Shaping a minibinder for a bacterial gamma-glutamylcyclotransferase

How does a stiff helix get a grip on a surface made of loops? This site on a bacterial glutathione-specific gamma-glutamylcyclotransferase mixes glycines and prolines with greasy and charged side chains. A binder has to fit that uneven surface while compensating any polar groups it takes away from water.

The target sequence is: MWIFGYGSLIWNPNFAYHAHRLARIDNWVRRFWQGSIDHRGVPGHPGRVVTLVSEPSGNCWGVAFNCGTSDNQQVIEDLDLREKGGYHRELVTLNFTDGSTTQGLVYVADPDNLDYLGPADEIDIARQILSAEGPSGSNREYLSNLASALRTLDVPDAHVFLIESKVKTLINTRASASDLL

The starting minibinder, 94 residues long, is: SALLDMLRTILRWFEAAIAFLREQLAGQLASGTTSAEEIGLTERLLAQLQRDHEEAKALFAAGGPANQRRIIRLYEDFLDLFKDTQREIHRNAQ

Predicted complex (target, then binder):
Amino acid sequence: MWIFGYGSLIWNPNFAYHAHRLARIDNWVRRFWQGSIDHRGVPGHPGRVVTLVSEPSGNCWGVAFNCGTSDNQQVIEDLDLREKGGYHRELVTLNFTDGSTTQGLVYVADPDNLDYLGPADEIDIARQILSAEGPSGSNREYLSNLASALRTLDVPDAHVFLIESKVKTLINTRASASDLL
Amino acid sequence: SALLDMLRTILRWFEAAIAFLREQLAGQLASGTTSAEEIGLTERLLAQLQRDHEEAKALFAAGGPANQRRIIRLYEDFLDLFKDTQREIHRNAQ
Repeated sequence: MWIFGYGSLIWNPNFAYHAHRLARIDNWVRRFWQGSIDHRGVPGHPGRVVTLVSEPSGNCWGVAFNCGTSDNQQVIEDLDLREKGGYHRELVTLNFTDGSTTQGLVYVADPDNLDYLGPADEIDIARQILSAEGPSGSNREYLSNLASALRTLDVPDAHVFLIESKVKTLINTRASASDLL
Repeated sequence: SALLDMLRTILRWFEAAIAFLREQLAGQLASGTTSAEEIGLTERLLAQLQRDHEEAKALFAAGGPANQRRIIRLYEDFLDLFKDTQREIHRNAQ
């Protein structure tokens, strides 16, 4: 069984697996359109984390984890608990860099999810990320971990890197304003 | 200390959640379309959160490792109840 990680699973899978591989899924894009009220934010002040959105001709790079066949039910139960908050499982085609493909599972929060925030300009997403924190740490830490993971994998994601750039600009603007006061 | 700063932050998170649920309840009461069951769910959640917040403040003032662990547990238990309750309300509104 293969599990596709596109968010925190990339740097913190925290479940049993035998191997991992760089993979791409087609017709999906990664977007900071999901709210977090229990990890990277709190009720009333949600953070922004990633989900997948269907997008013809789009793609998303991530990490596929091979969990084998013997403990699939336990891995699914562990992932269902971890993705508490109304993510549902989708079947996707995983494209590996050697040209091979396989089927895998991915967890997606769609617009019917209670915590779905939906589209926003990247600057507004960046402002929210800069200000939010929750039991798992700051929303900024989540963004930094994701961006660092994508750089290590050497894959493109204009949405993630644009938001990271906007956060860095906002930090510099706040520091300059504080210096004037 | 970092632990005391985290616990003060958790107390502020209780306050934010109370404010959020008060606004939700006010909106539900003003609506012509929210059921008494949904309003009751919000009222019970808010009442539980207010009790947990008072307990957390008392534990913070008392201090000590057992009390500090209890504050963290109160917030974690509240988050579980909050999520389950909000999902029930959302399902009923569908």

All structures here are computed models of the two proteins together, and every binding outcome is a prediction rather than a measurement. Each trial changes the working design, meaning the best binder so far, and is compared with it. Target residues are always labeled as such, and the rest belong to the binder.

How would binding shift if the binder took on L79→V? It is predicted to weaken, so leucine stays. At this helix 3 position, both side chains rest against target D38 and P43. Valine is shorter and less comfortable in a helix, so it may make the same contacts less snugly.

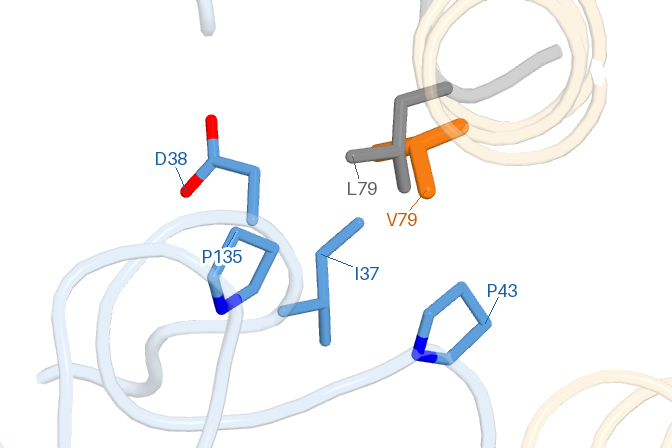
L79→V is shown near target I37, D38, P43 and P135, with the old side chain gray, the new one orange and the target's residues blue. The close-ups each come from a single predicted structure, whose polar contacts are dashed; the description keeps to bonds found in a majority of the models.

Where does D80→Y/F82→W/K83→Y stand relative to the working design? Far behind in predicted binding, and it is dropped. Along helix 3, Y80 only grazes target K84, while W82 keeps target P43 but loses target I37. Y83 trades lysine's salt bridge with target D38 for a hydrogen bond to target D115. Either loss could matter, but this trial cannot separate them.

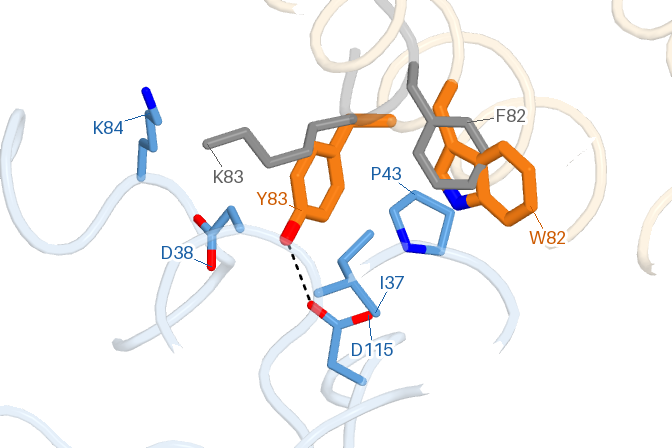
K83→Y and F82→W are shown with target I37, D38, P43, K84 and D115.

Is the D80→A variant going to bind worse? No, it is expected to bind about equally, and D80 remains. Neither side chain holds a steady contact with the target, which may be why removing the charge matters little.

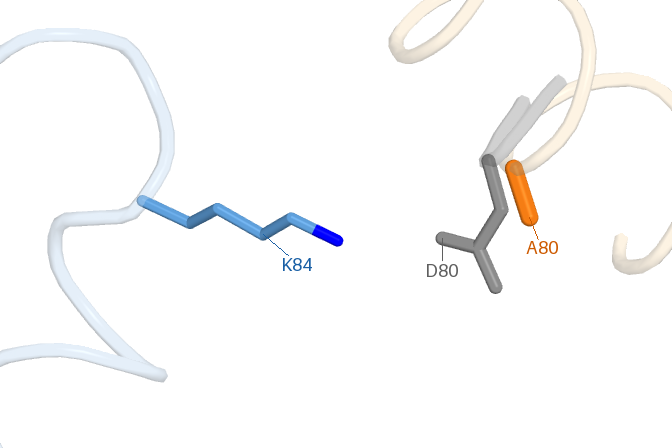
D80→A is shown beside target K84.

Does K83→F leave binding better or worse? Far worse, by prediction, so lysine stays. Phenylalanine still lies against target I37 and D38, but cannot form the salt bridge. The likely cost is covering an acidic side chain without offering it a polar partner.

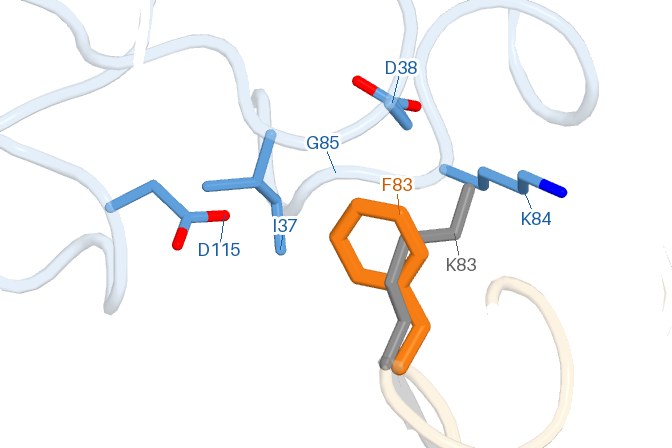
K83→F is shown among target I37, D38, K84, G85 and D115.

What would happen to binding with F20→V/L79→H/K83→I? It is predicted to hold about steady, and the changes are not kept. I83 loses the salt bridge to target D38, but H79 hydrogen-bonds to that aspartate. The binder also shifts. On helix 1, position 20 moves from target G44 to target P43, T9 and I10 reach target P135, and W13 leaves target E133 and G134. The new contacts may offset the missing lysine.

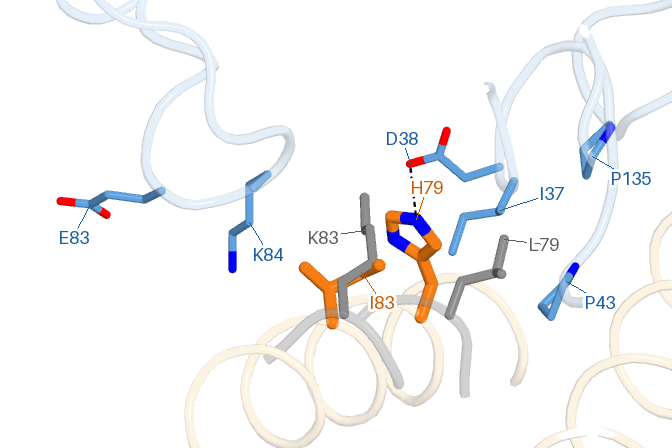
L79→H and K83→I are shown with target I37, D38, P43, E83, K84 and P135.

Where does W13→K/F20→E/R87→H rank against the working design? Far behind in the predictions, and it is set aside. Beforehand, W13 covers target V42, E133, G134 and P135, F20 meets target G44, and R87 meets target G85. Afterward, the binder cannot be placed reliably, so there are no new contacts to interpret. Replacing aromatic rings with charges plausibly removes important packing from helix 1.

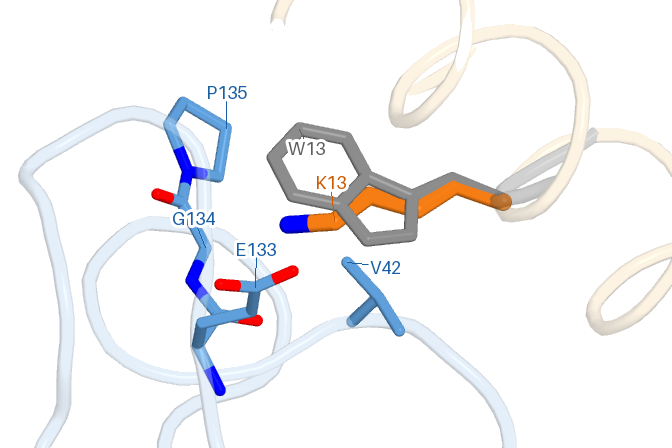
W13→K is shown near target V42, E133, G134 and P135, with the variant laid onto the earlier design's pose.

Will T9→R/Y75→W/L79→V bind worse? No, it is predicted to bind better, and it becomes the working design. R9 forms a salt bridge with target E133, which threonine only brushed. On helix 3, W75 settles against target V42 and P43, where tyrosine made slight contact, and V79 keeps leucine's partners. Elsewhere, M6 reaches target P135, F78 meets target P43, and W13 hydrogen-bonds to target E133. Since L79→V alone was unfavorable, the gain probably comes from one or both of its companions.

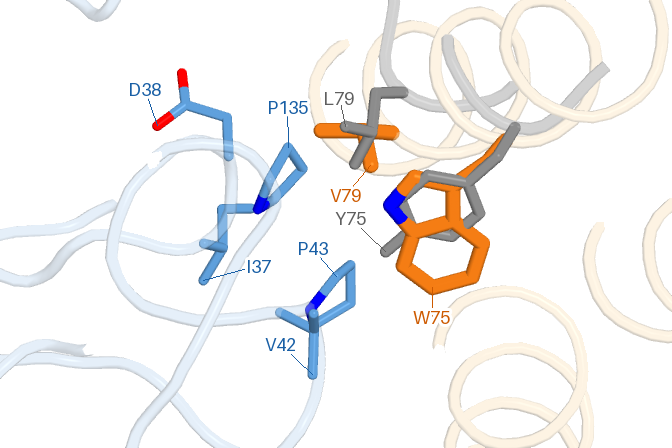
L79→V and Y75→W are shown with target I37, D38, V42, P43 and P135.

Is binding better or worse after F20→P/K83→Q/R87→S? Worse, as modeled, so the working design stands. Q83 keeps target I37 but loses target D38, and S87 hardly reaches target L114, where arginine had rested. P20 touches target G44 and H45, though proline may strain helix 1. New contacts from the A16 backbone to target H45 and from Q86 to target L114 apparently do not make up the difference.

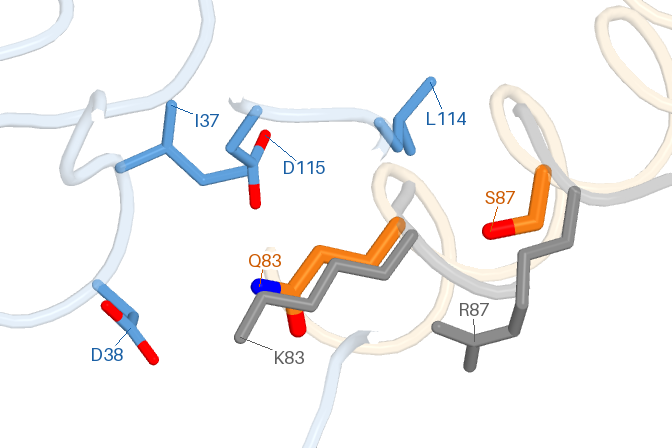
K83→Q and R87→S are shown with target I37, D38, L114 and D115.

How would binding respond to R9→P/W13→Y/F20→D? It is expected to weaken greatly, and the variant is dropped. Target E133 loses its salt bridge from R9 and its hydrogen bond from W13, although Y13 covers the same patch. M6 and F78 also lose their contacts. R12 now pairs with target E133, and D20 hydrogen-bonds to target H45, but lost packing and a proline within the helix may outweigh both.

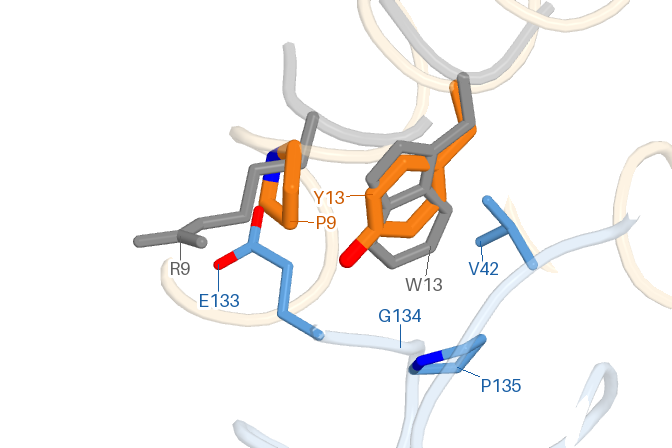
W13→Y and R9→P are shown with target V42, E133, G134 and P135.

Where does W13→K alone stand? Far behind the working design in predicted binding, so tryptophan stays. Its broad ring system spans target V42, E133, G134 and P135, whereas the lysine variant has no dependable placement. Even with an acidic residue nearby, a flexible positive chain seems a poor substitute for that flat surface.

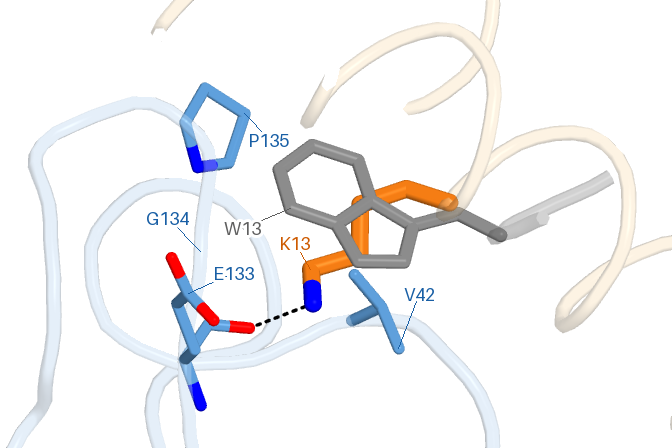
W13→K is shown beside target V42, E133, G134 and P135.

Is F20→Y going to make binding worse? No, the prediction is about equal, and F20 remains. Both rings lie on target G44, where the absence of a side chain exposes the backbone. The added hydroxyl appears to contribute little.

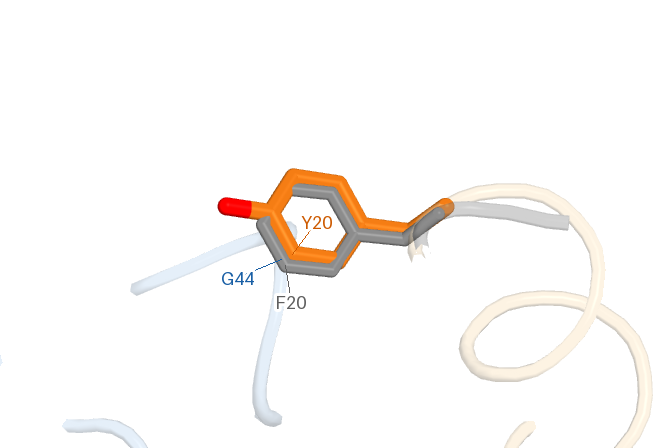
F20→Y is shown beside target G44.

Does A16→Q/Q86→M/R87→I help or hurt? Neither, as computed binding is about the same, and the changes are left behind. Q16 makes fuller contact with target H45 than alanine did. Near the end of helix 3, M86 skims target L114 and I87 leans on it, much as their predecessors did. An added contact need not bring a net gain.

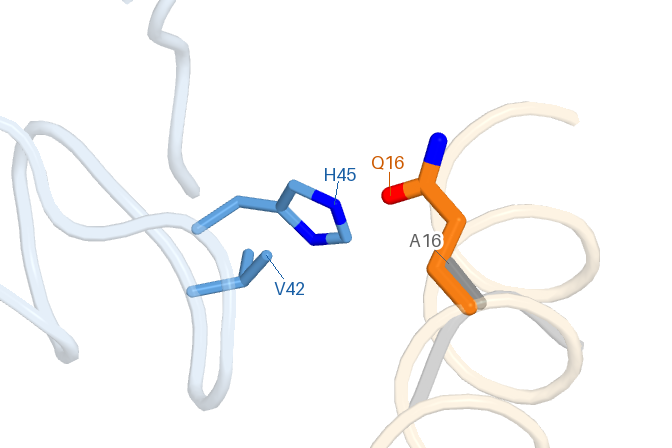
A16→Q is shown with target V42 and H45.

How would binding shift with K83→T? It is predicted to weaken, so K83 is retained. Threonine loses the salt bridge to target D38 and scarcely reaches target I37. Lysine seems to serve twice here, with a hydrocarbon stem for packing and a charged tip for pairing.

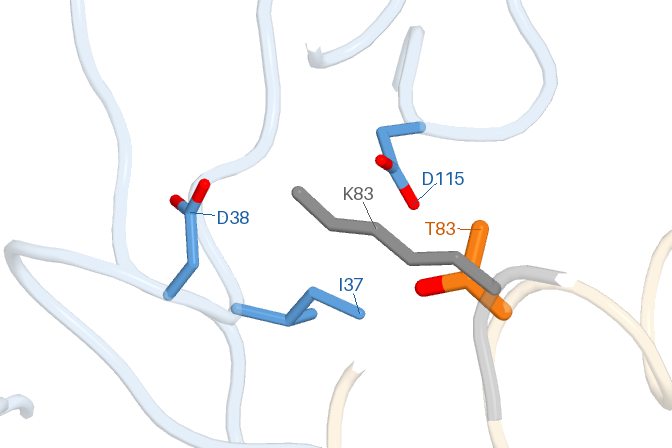
K83→T is shown with target I37, D38 and D115.

Where does D80→S fall relative to the working design? Level with it in predicted binding, and D80 stays. Serine, like aspartate and alanine before it, makes no lasting target contact, which suggests that this position tolerates small side chains.

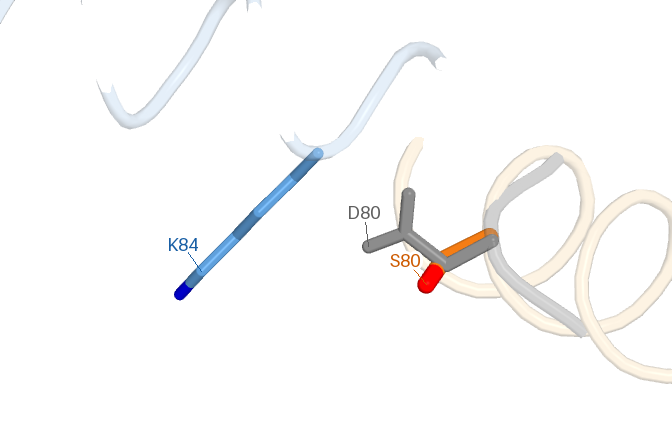
D80→S is shown beside target K84.

Will the F78→G variant bind worse? No, it is predicted to bind better, and it becomes the working design. F78, on helix 3, had rested on target P43, and glycine gives up that contact. The binder shifts, and R9 now lies along target G134 and hydrogen-bonds to the backbone of target G134 and P135, while W13 lets go of target E133 and G134. Removing the ring may allow a better overall seating, despite glycine's usual cost in a helix.

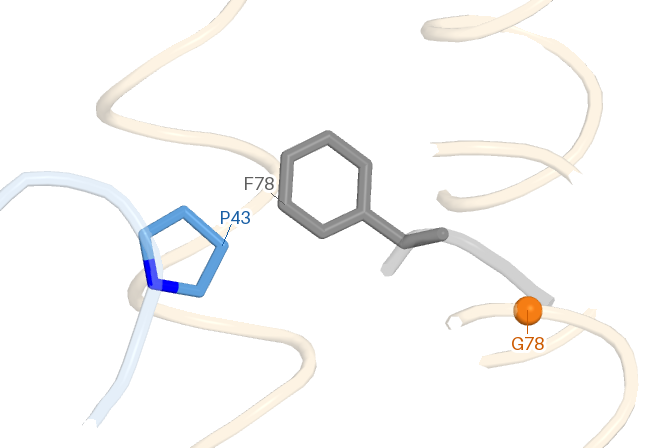
F78→G is shown beside target P43.

Does I10→V leave binding better or worse? Neither, according to the prediction, so I10 stays. Both branched side chains reach from helix 1 to the ring of target P135, and isoleucine's extra carbon seems dispensable.

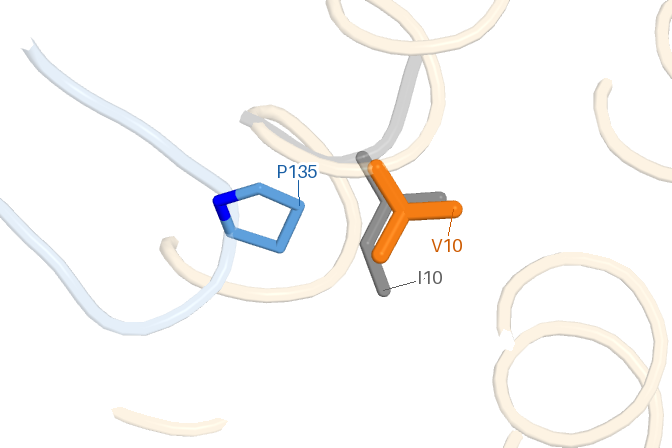
I10→V is shown beside target P135.

What would F20→Y do to binding now that the binder has shifted? It is expected to make little difference, and phenylalanine is kept. Either ring covers target P43 and G44, again suggesting that the aromatic face matters more than the hydroxyl.

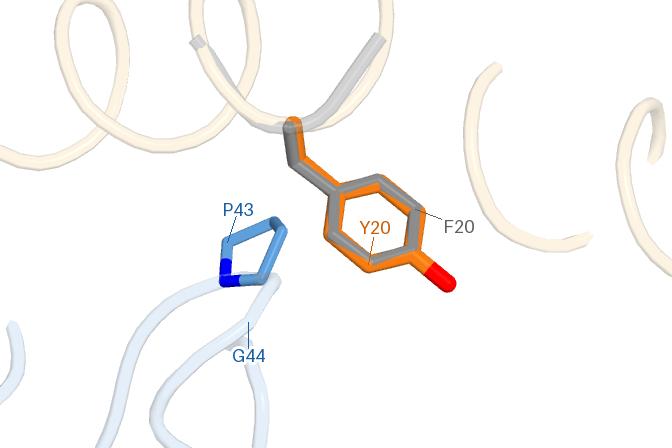
F20→Y is shown with target P43 and G44.

Where does V79→I stand against the working design? About level in modeled binding, so V79 remains. Both side chains sit against target D38, and the larger one finds no additional partner.

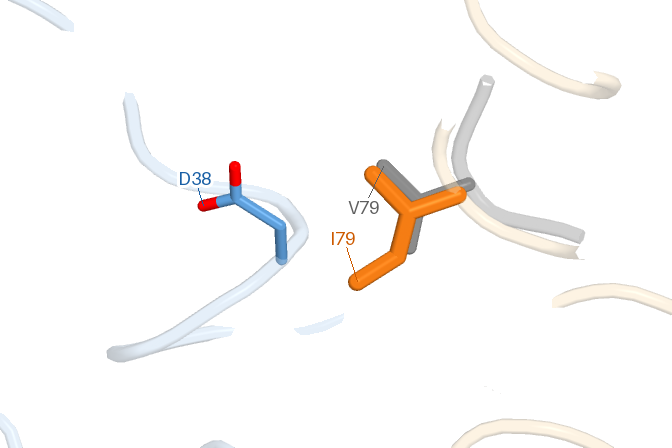
V79→I is shown beside target D38.

The best design overall carries T9→R/Y75→W/F78→G/L79→V. It is predicted to bind far better than the starting design, and its interface is modeled with confidence.

Its sequence is: SALLDMLRRILRWFEAAIAFLREQLAGQLASGTTSAEEIGLTERLLAQLQRDHEEAKALFAAGGPANQRRIIRLWEDGVDLFKDTQREIHRNAQ

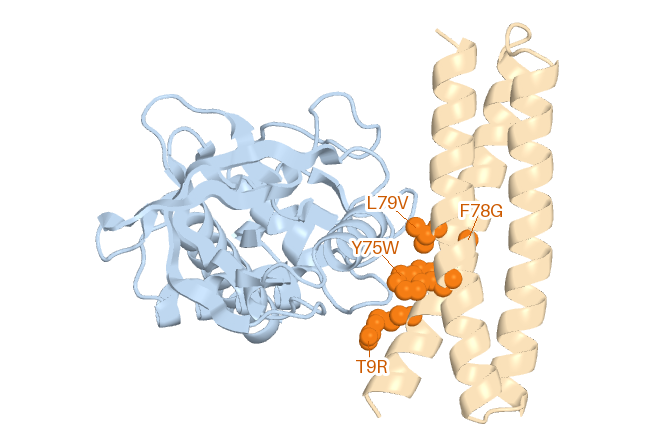
The whole final complex is shown with the target pale blue, the binder pale orange and the side chains that differ from the start as orange spheres.

What, then, does this target want from a binder? On helix 1, the predictions favor a broad aromatic side chain at position 13, where tryptophan covers target V42, P43 and P135 and hydrogen-bonds to the backbone of target I37. Nearby arginines suit the loop's polar groups, with R9 bonding to the backbone of target G134 and P135 and R12 pairing with target E133. Position 10 accepts isoleucine or valine, and position 20 accepts phenylalanine or tyrosine.

On helix 3, the predictions favor lysine at 83, which in the final model lies on target I37 and forms salt bridges with target D38 and D115. Aromatic rings add packing, W75 against target H39 and P135 and F82 against target I37 and P43, though neither position was changed alone. Glycine is preferred to phenylalanine at 78, and valine or isoleucine serves at 79. R87 and H90 rest on target L114. D80 pairs with target K84 in the final model, so its earlier tolerance may not carry over.

The predictions argue against lysine at 13 and against removing K83 without giving target D38 another polar partner. Prolines in helix 1 and acidic residues at 20 also deserve caution, although they appear only alongside other changes. The favored binder lays flat, nonpolar surfaces over the target's prolines and glycines and reaches its acidic groups with long, positively charged side chains.